# Redesigning a minibinder against an Apple domain-containing protein

The target is an Apple domain-containing protein from the fungal order Diaporthales. Its binding site combines a loop around Trp40 with a helix bearing the aromatic residues Tyr85, Phe88 and Phe92 and the positively charged Lys89.

Target sequence, possibly one domain of the protein: MRSILLLASFSAAALAVTSTEANSATCVTSSASSTDTATWTIDYALVDAPVTGTGYDIEPSFVAAYGFNNTMQLSITHDSNATDYASFKCQFACNGNQGCVAFFGRFVNVNTDEENYECLSFKTLLDESSFTTSTSNMAVGGFNKLCS

Starting minibinder, 78 residues: MKKRVRPPSQEKIDENFEFENSELPEEIKELVENLRKIMGEILAVLVTPSEDGKSKKIQTKLRDKEGELQLMTAYMDN

Structure prediction before any mutation:
């Protein structure tokens, strides 16, 4: 009889221990909607671009230091009405990499027959220093994982 | 305030993957229309209770913008 109450109390007490570490440097706390997708939100927040428009890229040195070695590619172009689709799929690529906390999407080989979308996954959060404006690529955007 | 849905998974399926459609509540209909705008053609939707009973499990068979059949599983809090 006494053991049942102890087990129930122990289960309830576990709730008090889970209040820590939820807001580490591996996620961001802002609940920014990523697009017009009011109820299918990306679990990531858009990172402020260093310039207006698409004329930026991820720093090659940042990719080398913190990038995963598996790039997801989609056969779409910057003229496609599909950047919301691309960003939505890119989050799944990141979620599939253990330790991924950010992703960056871009169009490469822009205005050529080989143009495509690339999704890059990262082991650390993106910020202003992650970007460069010295590029022939076209950014879609960088996204940091939202804390749950 | 709109209820948040987090997509926990997306997986490729084949033509033989089937389930019964659910009759959809109004809030799920809006969710499915928003998904259609992002992903492409919605083929079937099934709504069931989650294992812990605190949410609705929403399974969607769809054809994405690259023509691939996908099963997307997501949860909406009750």
């Amino acid at each position: 009889m006494r053991s049942i109450l102890l087990l129930a109390s122990f289960s309830a007490a576990a709730l008090a221990v889970t209040s820590t570490e939820a807001n580490s440097a591996t996620c961001v706390t802002s609940s920014a909607s990523s697009t017009d997708t009011a109820t299918w939100t990306i679990d990531y927040a858009l990172v402020d671009a260093p310039v207006t428009g698409t004329g930026y890229d991820i720093e090659p040195s940042f990719v080398a230091a913190y990038g995963f070695n598996n790039t997801m590619q989609l056969s779409i172009t910057h003229d496609s009405n599909a950047t919301d689709y691309a960003s939505f799929k890119c989050q799944f690529a990141c979620n599939g990499n253990q330790g991924c906390v950010a992703f960056f999407g871009r169009f490469v080989n822009v205005n050529t027959d080989e143009e495509n979308y690339e999704c890059l996954s990262f082991k650390t959060l993106l910020d202003e220093s992650s970007f460069t404006t010295s590029t022939s690529n076209m950014a879609v955007g960088g996204f940091n994982k939202l804390c749950s | 305030m709109k209820k948040r849905v987090r997509p926990p998974s997306q997986e490729k399926i084949d033509e033989n993957f089937e389930f019964e459609n659910s009759e959809l509540p109004e809030e799920i209909k809006e969710l499915v229309e928003n998904l259609r705008k992002i992903m492409g053609e919605i083929l079937a939707v099934l709504v069931t209770p989650s294992e812990d009973g605190k949410s609705k499990k929403i399974q969607t068979k769809l054809r994405d913008k690259e023509g691939e059949l996908q099963l997307m599983t997501a949860y909406m809090d009750n």

All structures and binding changes here are computational predictions, with no experiment to confirm them. Each variant is built on and compared with the working design, the best so far, which is initially the starting sequence. Changes always refer to binder residues.

## R4A and Q10N

The binder's Arg4 forms a salt bridge with target Asp43, and its Gln10 rests against target Phe92. Shortening both gives a poorer predicted binder with no reliable pose, and the pair is discarded. Losing the charge pair or the reach to Phe92 could be responsible.

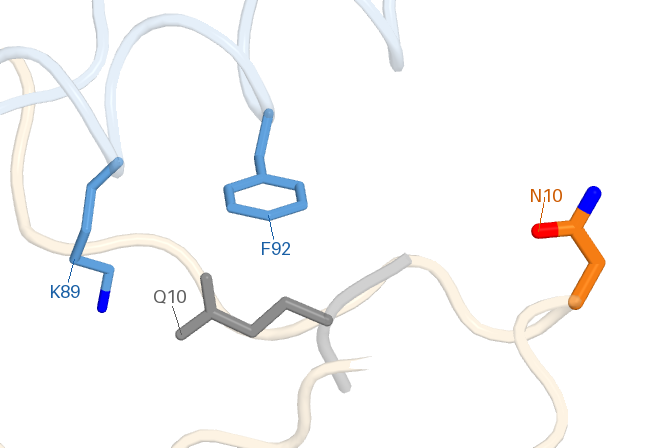
Q10N overlaid on the earlier pose near target Lys89 and Phe92, with the old side chain gray, the new one orange and target residues blue. Here and below, any dashes link polar atoms that lie close in one sampled model; the text follows the consensus of the predictions, so the two can differ.

## E66M

Glu66, in a binder loop, touches target Leu74 and Tyr85, hydrogen-bonds to that tyrosine and forms a salt bridge with target Lys89. With methionine here, the design is a far poorer predicted binder and cannot be placed with confidence. Methionine is similarly long but uncharged, so it probably forfeits both polar interactions. Glu66 stays.

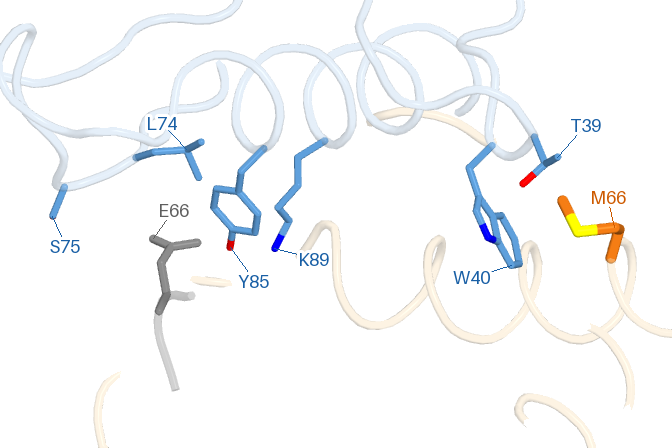
E66M overlaid on the earlier pose near target Leu74, Tyr85 and Lys89.

## E66Y

Tyrosine now replaces the same glutamate beside target Tyr85 and Lys89. This too is a much poorer predicted binder, lacking a dependable pose, and is dropped. A ring and a hydroxyl apparently cannot substitute for the negative charge.

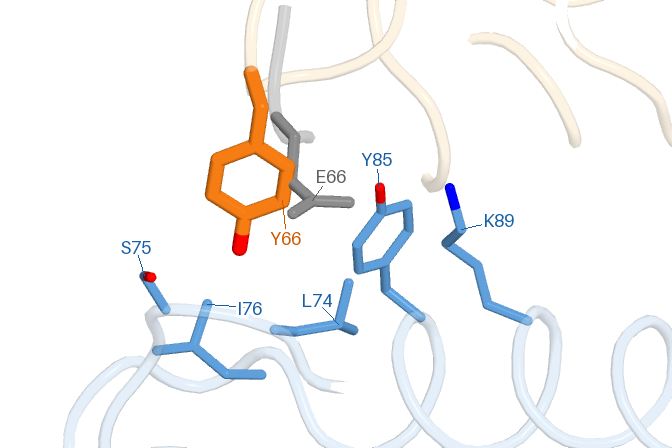
E66Y with target Leu74, Tyr85 and Lys89.

## S9D and N34I

Ser9, on the binder's first strand, has no lasting target contact, while Asn34, on its first helix, grazes target Ala38, Thr39 and Trp40. The variant is a far poorer predicted binder, with an uncertain pose, and is set aside. Such sparse original contacts do not explain the drop.

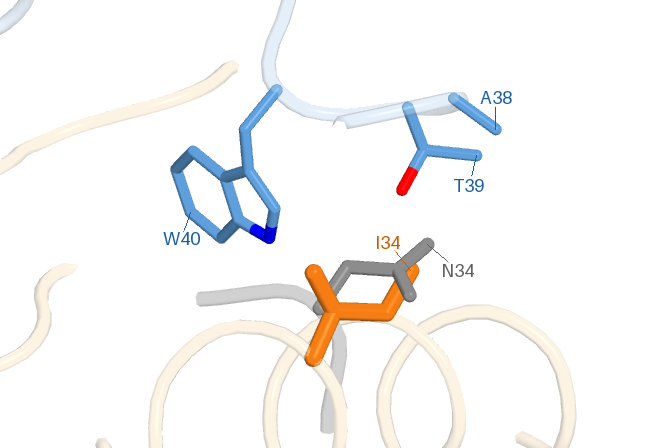
N34I overlaid on the earlier pose near target Ala38, Thr39 and Trp40.

## K65R and E66Y

The binder's Lys65 lies against target Tyr85. Arginine replaces it while tyrosine again replaces Glu66, the partner of target Lys89. The result is a much poorer predicted binder with no trustworthy pose, and it is not kept. E66Y alone already does this, so little can be learned about arginine.

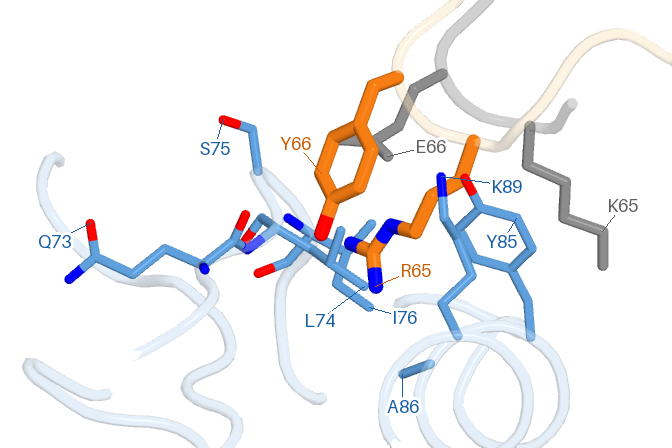
K65R and E66Y overlaid on the earlier pose near target Leu74, Tyr85 and Lys89.

## E66L

Leucine puts a branched hydrocarbon where Glu66 meets target Leu74, Tyr85 and Lys89. Again the design is a far poorer predicted binder without a settled pose. Hydrophobic packing seems unable to repay the lost salt bridge and hydrogen bond, and Glu66 remains.

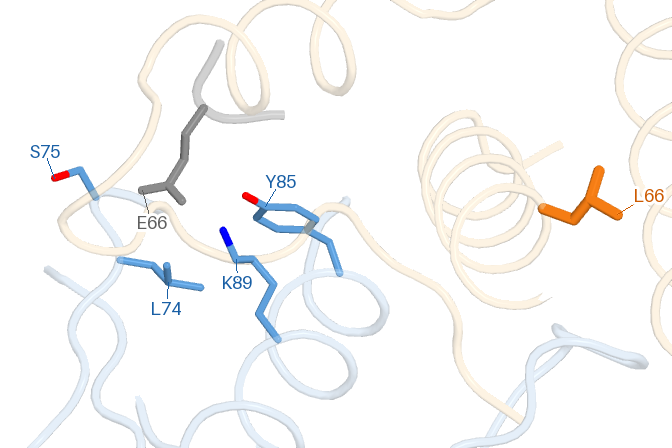
E66L overlaid on the earlier pose near target Leu74, Tyr85 and Lys89.

## L31I and M72D

Leu31, on the binder's first helix, contacts target Thr39 and Trp40, and its backbone hydrogen-bonds to the latter. Met72, on the fourth strand, lies against target Trp40 and Phe88. Changing both yields a much poorer predicted binder with no reliable pose, so neither is retained. Burying aspartate among aromatic rings is plausibly costly, though isoleucine's branching may also matter.

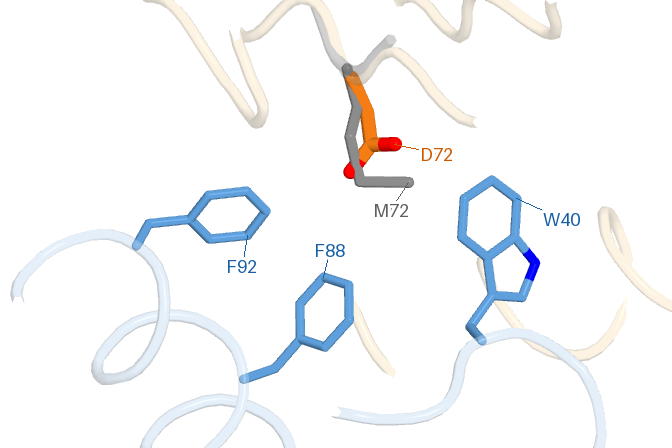
M72D overlaid on the earlier pose near target Trp40, Phe88 and Phe92.

## Q10L and N34Q

The binder's Gln10 touches target Phe92, and its Asn34 only brushes the target's Trp40 loop. This variant is a better predicted binder and becomes the working design. Leu10 packs against target Lys89 as well as Phe92, while Gln34 contacts target Thr39 and hydrogen-bonds to the backbone of Trp40. Leucine likely suits the nonpolar surface, and glutamine's extra carbon may bring its amide within reach, but their contributions cannot be separated.

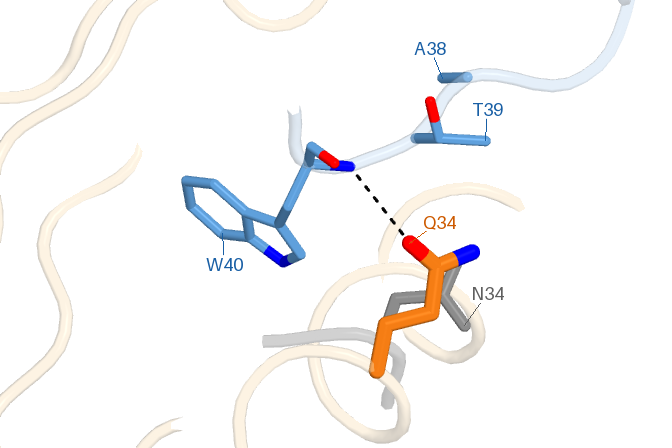
N34Q with target Ala38, Thr39 and Trp40.

## L35I and K65H

The binder's helical Leu35 sits against target Trp40, and its Lys65 against target Tyr85. A far poorer predicted binder results, with no convincing pose, and the pair is dropped. Isoleucine branches close to the backbone and histidine is shorter and stiffer than lysine, so either could disturb the fit.

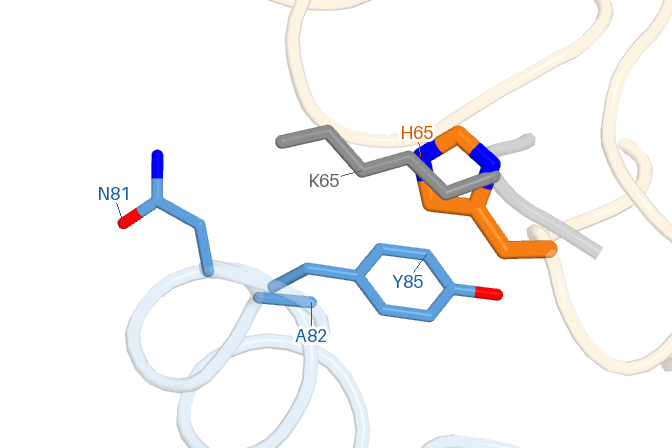
K65H overlaid on the earlier pose near target Asn81, Ala82 and Tyr85.

## V32A and E66Q

Val32, on the binder's first helix, makes no persistent target contact. Glu66 retains its partners and now also hydrogen-bonds to the backbone of target Ser75. The variant is a much poorer predicted binder with an unresolved pose and is discarded. Glutamine keeps glutamate's shape without its charge, again suggesting that the Lys89 salt bridge matters, although V32A may contribute.

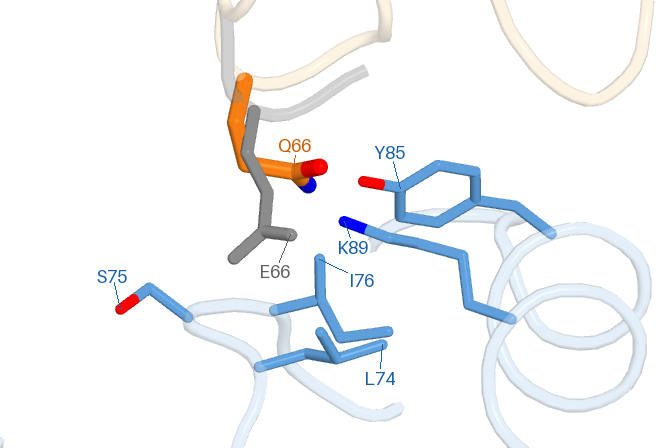
E66Q overlaid on the earlier pose near target Ser75, Tyr85 and Lys89.

## P7F and S9E

On the binder's first strand, Pro7 has no regular target contact and Ser9 just grazes target Phe92. Together the changes make a better predicted binder, and both are carried forward.

The pose shifts. Phe7 nestles against target Trp40, Thr41, Phe88, Gln91 and Phe92, and its backbone hydrogen-bonds to target Asn95. The binder's Met72 also reaches Phe92, while Glu9 remains peripheral. A ring bridging the target's loop and helix is the likely benefit, though this pair does not isolate it.

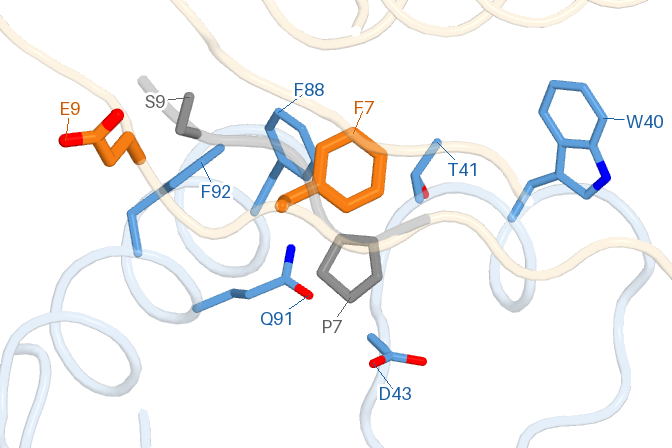
P7F and S9E with target Trp40, Thr41, Phe88, Gln91 and Phe92.

## P8K

Pro8, on the same strand, makes only glancing contact with target Phe92 and Asn95. Lysine gives a better predicted binder and joins the working design. Its own contacts are just as faint, but the backbone of the binder's Lys3 gains a hydrogen bond to target Trp40. The effect may be indirect, with proline's removal freeing the chain to settle.

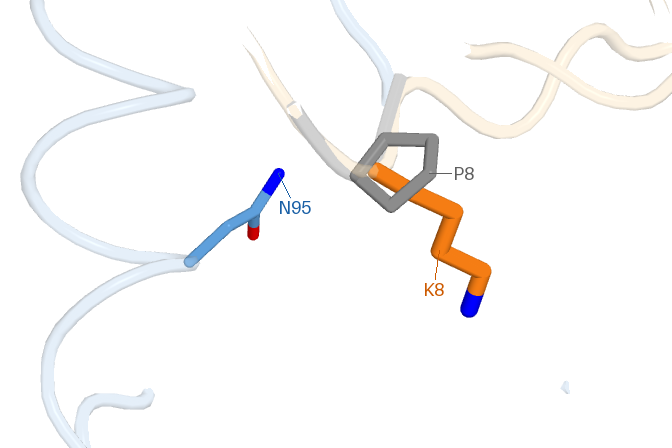
P8K with target Asn95.

## F7N

The binder's Phe7 now packs against target Thr41, Phe88, Gln91 and Phe92. Asparagine makes a far poorer predicted binder, with no dependable pose, so Phe7 stays. A small polar amide probably leaves this largely aromatic pocket unfilled.

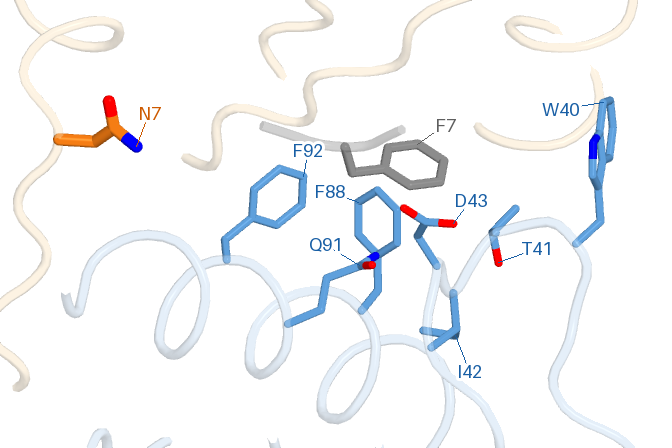
F7N overlaid on the earlier pose near target Trp40, Phe88 and Phe92.

## F7Y

Tyrosine adds a hydroxyl to the ring lying between target Thr41, Phe88, Gln91 and Phe92. The variant is a comparable predicted binder, and Phe7 is retained. Tyr7 preserves the packing and hydrogen-bonds to the backbone of target Trp40, but the binder's Lys3 and Val5 lose their contacts with that tryptophan. The gain and losses may cancel, with the ring being what counts.

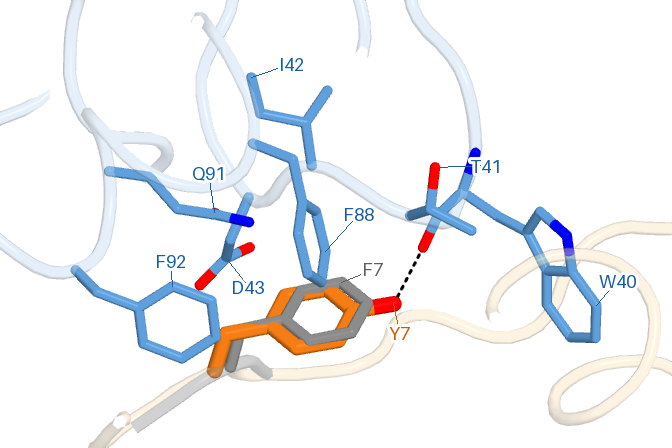
F7Y with target Trp40, Thr41, Phe88 and Phe92.

## V5Y and T60F

Val5, in the binder's N-terminal loop, touches target Trp40, whereas Thr60, on the third strand, has no stable target contact. This pair is a better predicted binder and is adopted.

Tyr5 packs against Trp40, and new backbone-to-backbone hydrogen bonds join it to target Thr41 and the binder's Lys3 to target Thr39 and Thr41. This strand-like pairing may outweigh the loss of the salt bridge from binder Arg4 to target Asp43. Phe60 still makes no steady contact, but an effect through the binder's fold cannot be excluded.

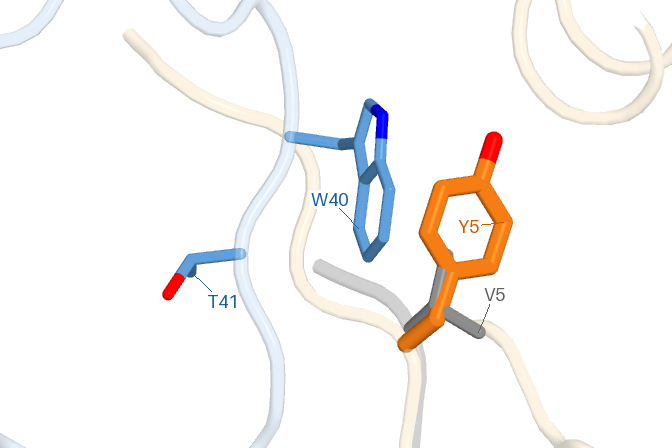
V5Y with target Trp40 and Thr41.

## E66D

Aspartate shortens the side chain with which Glu66 engages target Tyr85 and Lys89. The design is about as good a predicted binder as before, and Glu66 stays. Asp66 keeps the salt bridge, hydrogen bond and packing, and adds a hydrogen bond from its backbone to Tyr85. Charge thus appears more important here than exact length.

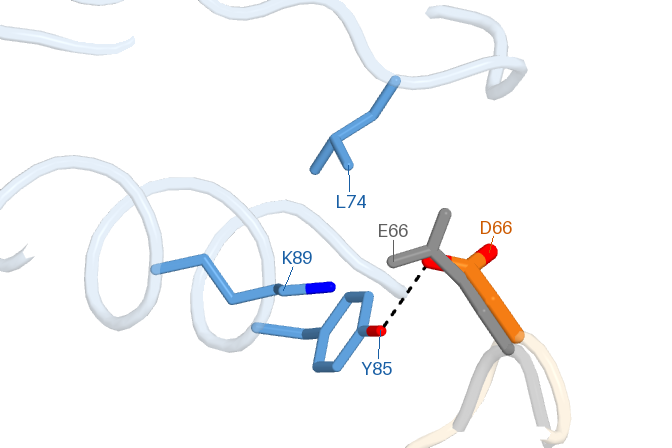
E66D with target Leu74, Tyr85 and Lys89.

## K2Y and M39W

The binder's Lys2 forms a salt bridge with target Asp36 and touches Thr39, while its helical Met39 contacts target Tyr85, Phe88 and Lys89. With both made aromatic, it is a much poorer predicted binder, and the changes are dropped. Trp39 keeps methionine's partners, but Tyr2 only skims target Asp36 and Ala38, and the binder's Lys3 loses its backbone pairing. A loosened N-terminus is a plausible cause, though tryptophan's bulk could contribute.

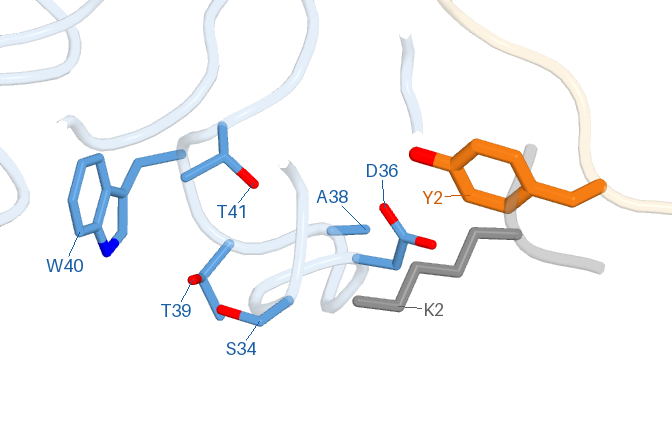
K2Y with target Asp36, Ala38 and Thr39.

## K3L and K65Q

The binder's Lys3 pairs through its backbone with target Thr39 and Thr41, and its Lys65 rests on target Tyr85. The variant is a poorer predicted binder and is not kept. Gln65 still touches Tyr85, but Leu3 lies against target Asp43 and Leu146 instead of pairing with the threonines. The binder's Lys8 also loses a salt bridge it has by now formed with Asp43. This rearrangement probably accounts for the decline, although neither change is tested alone.

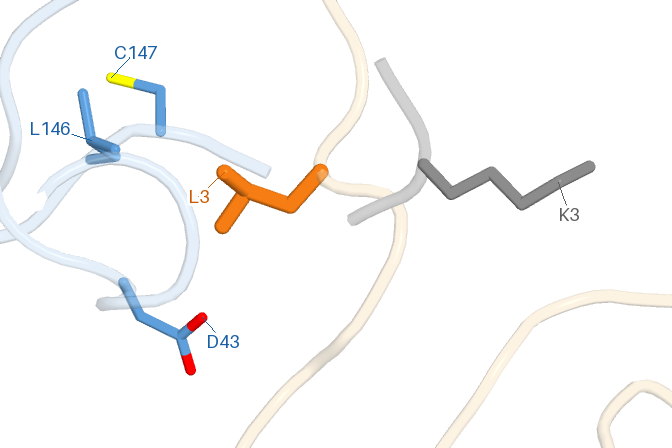
K3L with target Asp43, Leu146 and Cys147, the old binder overlaid on the new pose.

## The final design

The best design carries V5Y, P7F, P8K, S9E, Q10L, N34Q and T60F. It is a far better predicted binder than the start, with a confidently modelled interface.

Final sequence: MKKRYRFKELEKIDENFEFENSELPEEIKELVEQLRKIMGEILAVLVTPSEDGKSKKIQFKLRDKEGELQLMTAYMDN

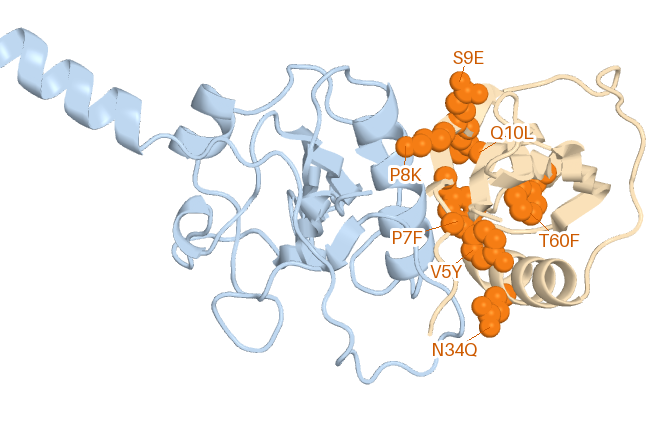
The final complex, with the target pale blue, the binder pale orange and side chains that differ from the start as orange spheres.

## What the target wants

The predictions favor an aromatic ring at binder position 7, phenylalanine or tyrosine, among target Trp40, Phe88 and Phe92. Around it, the binder's Tyr5, Leu10, Leu31, Leu35, Ile38, Met39 and Met72 cover the target's aromatic surface with largely nonpolar side chains, though none is tested individually.

They also favor a carboxylate at binder position 66, glutamate or aspartate, which joins the binder's Asp64 in engaging target Tyr85 and Lys89. At the N-terminus, they favor backbone pairing of binder residues 3 and 5 with the target's Thr39–Thr41 stretch, and lysine over proline at position 8. The binder's Lys2 and Lys8 complement target Asp36 and Asp43.

The changes to avoid are a neutral residue at 66, a small polar one at 7 and, less certainly, a charge at 72 or anything that peels the N-terminus from the target's loop.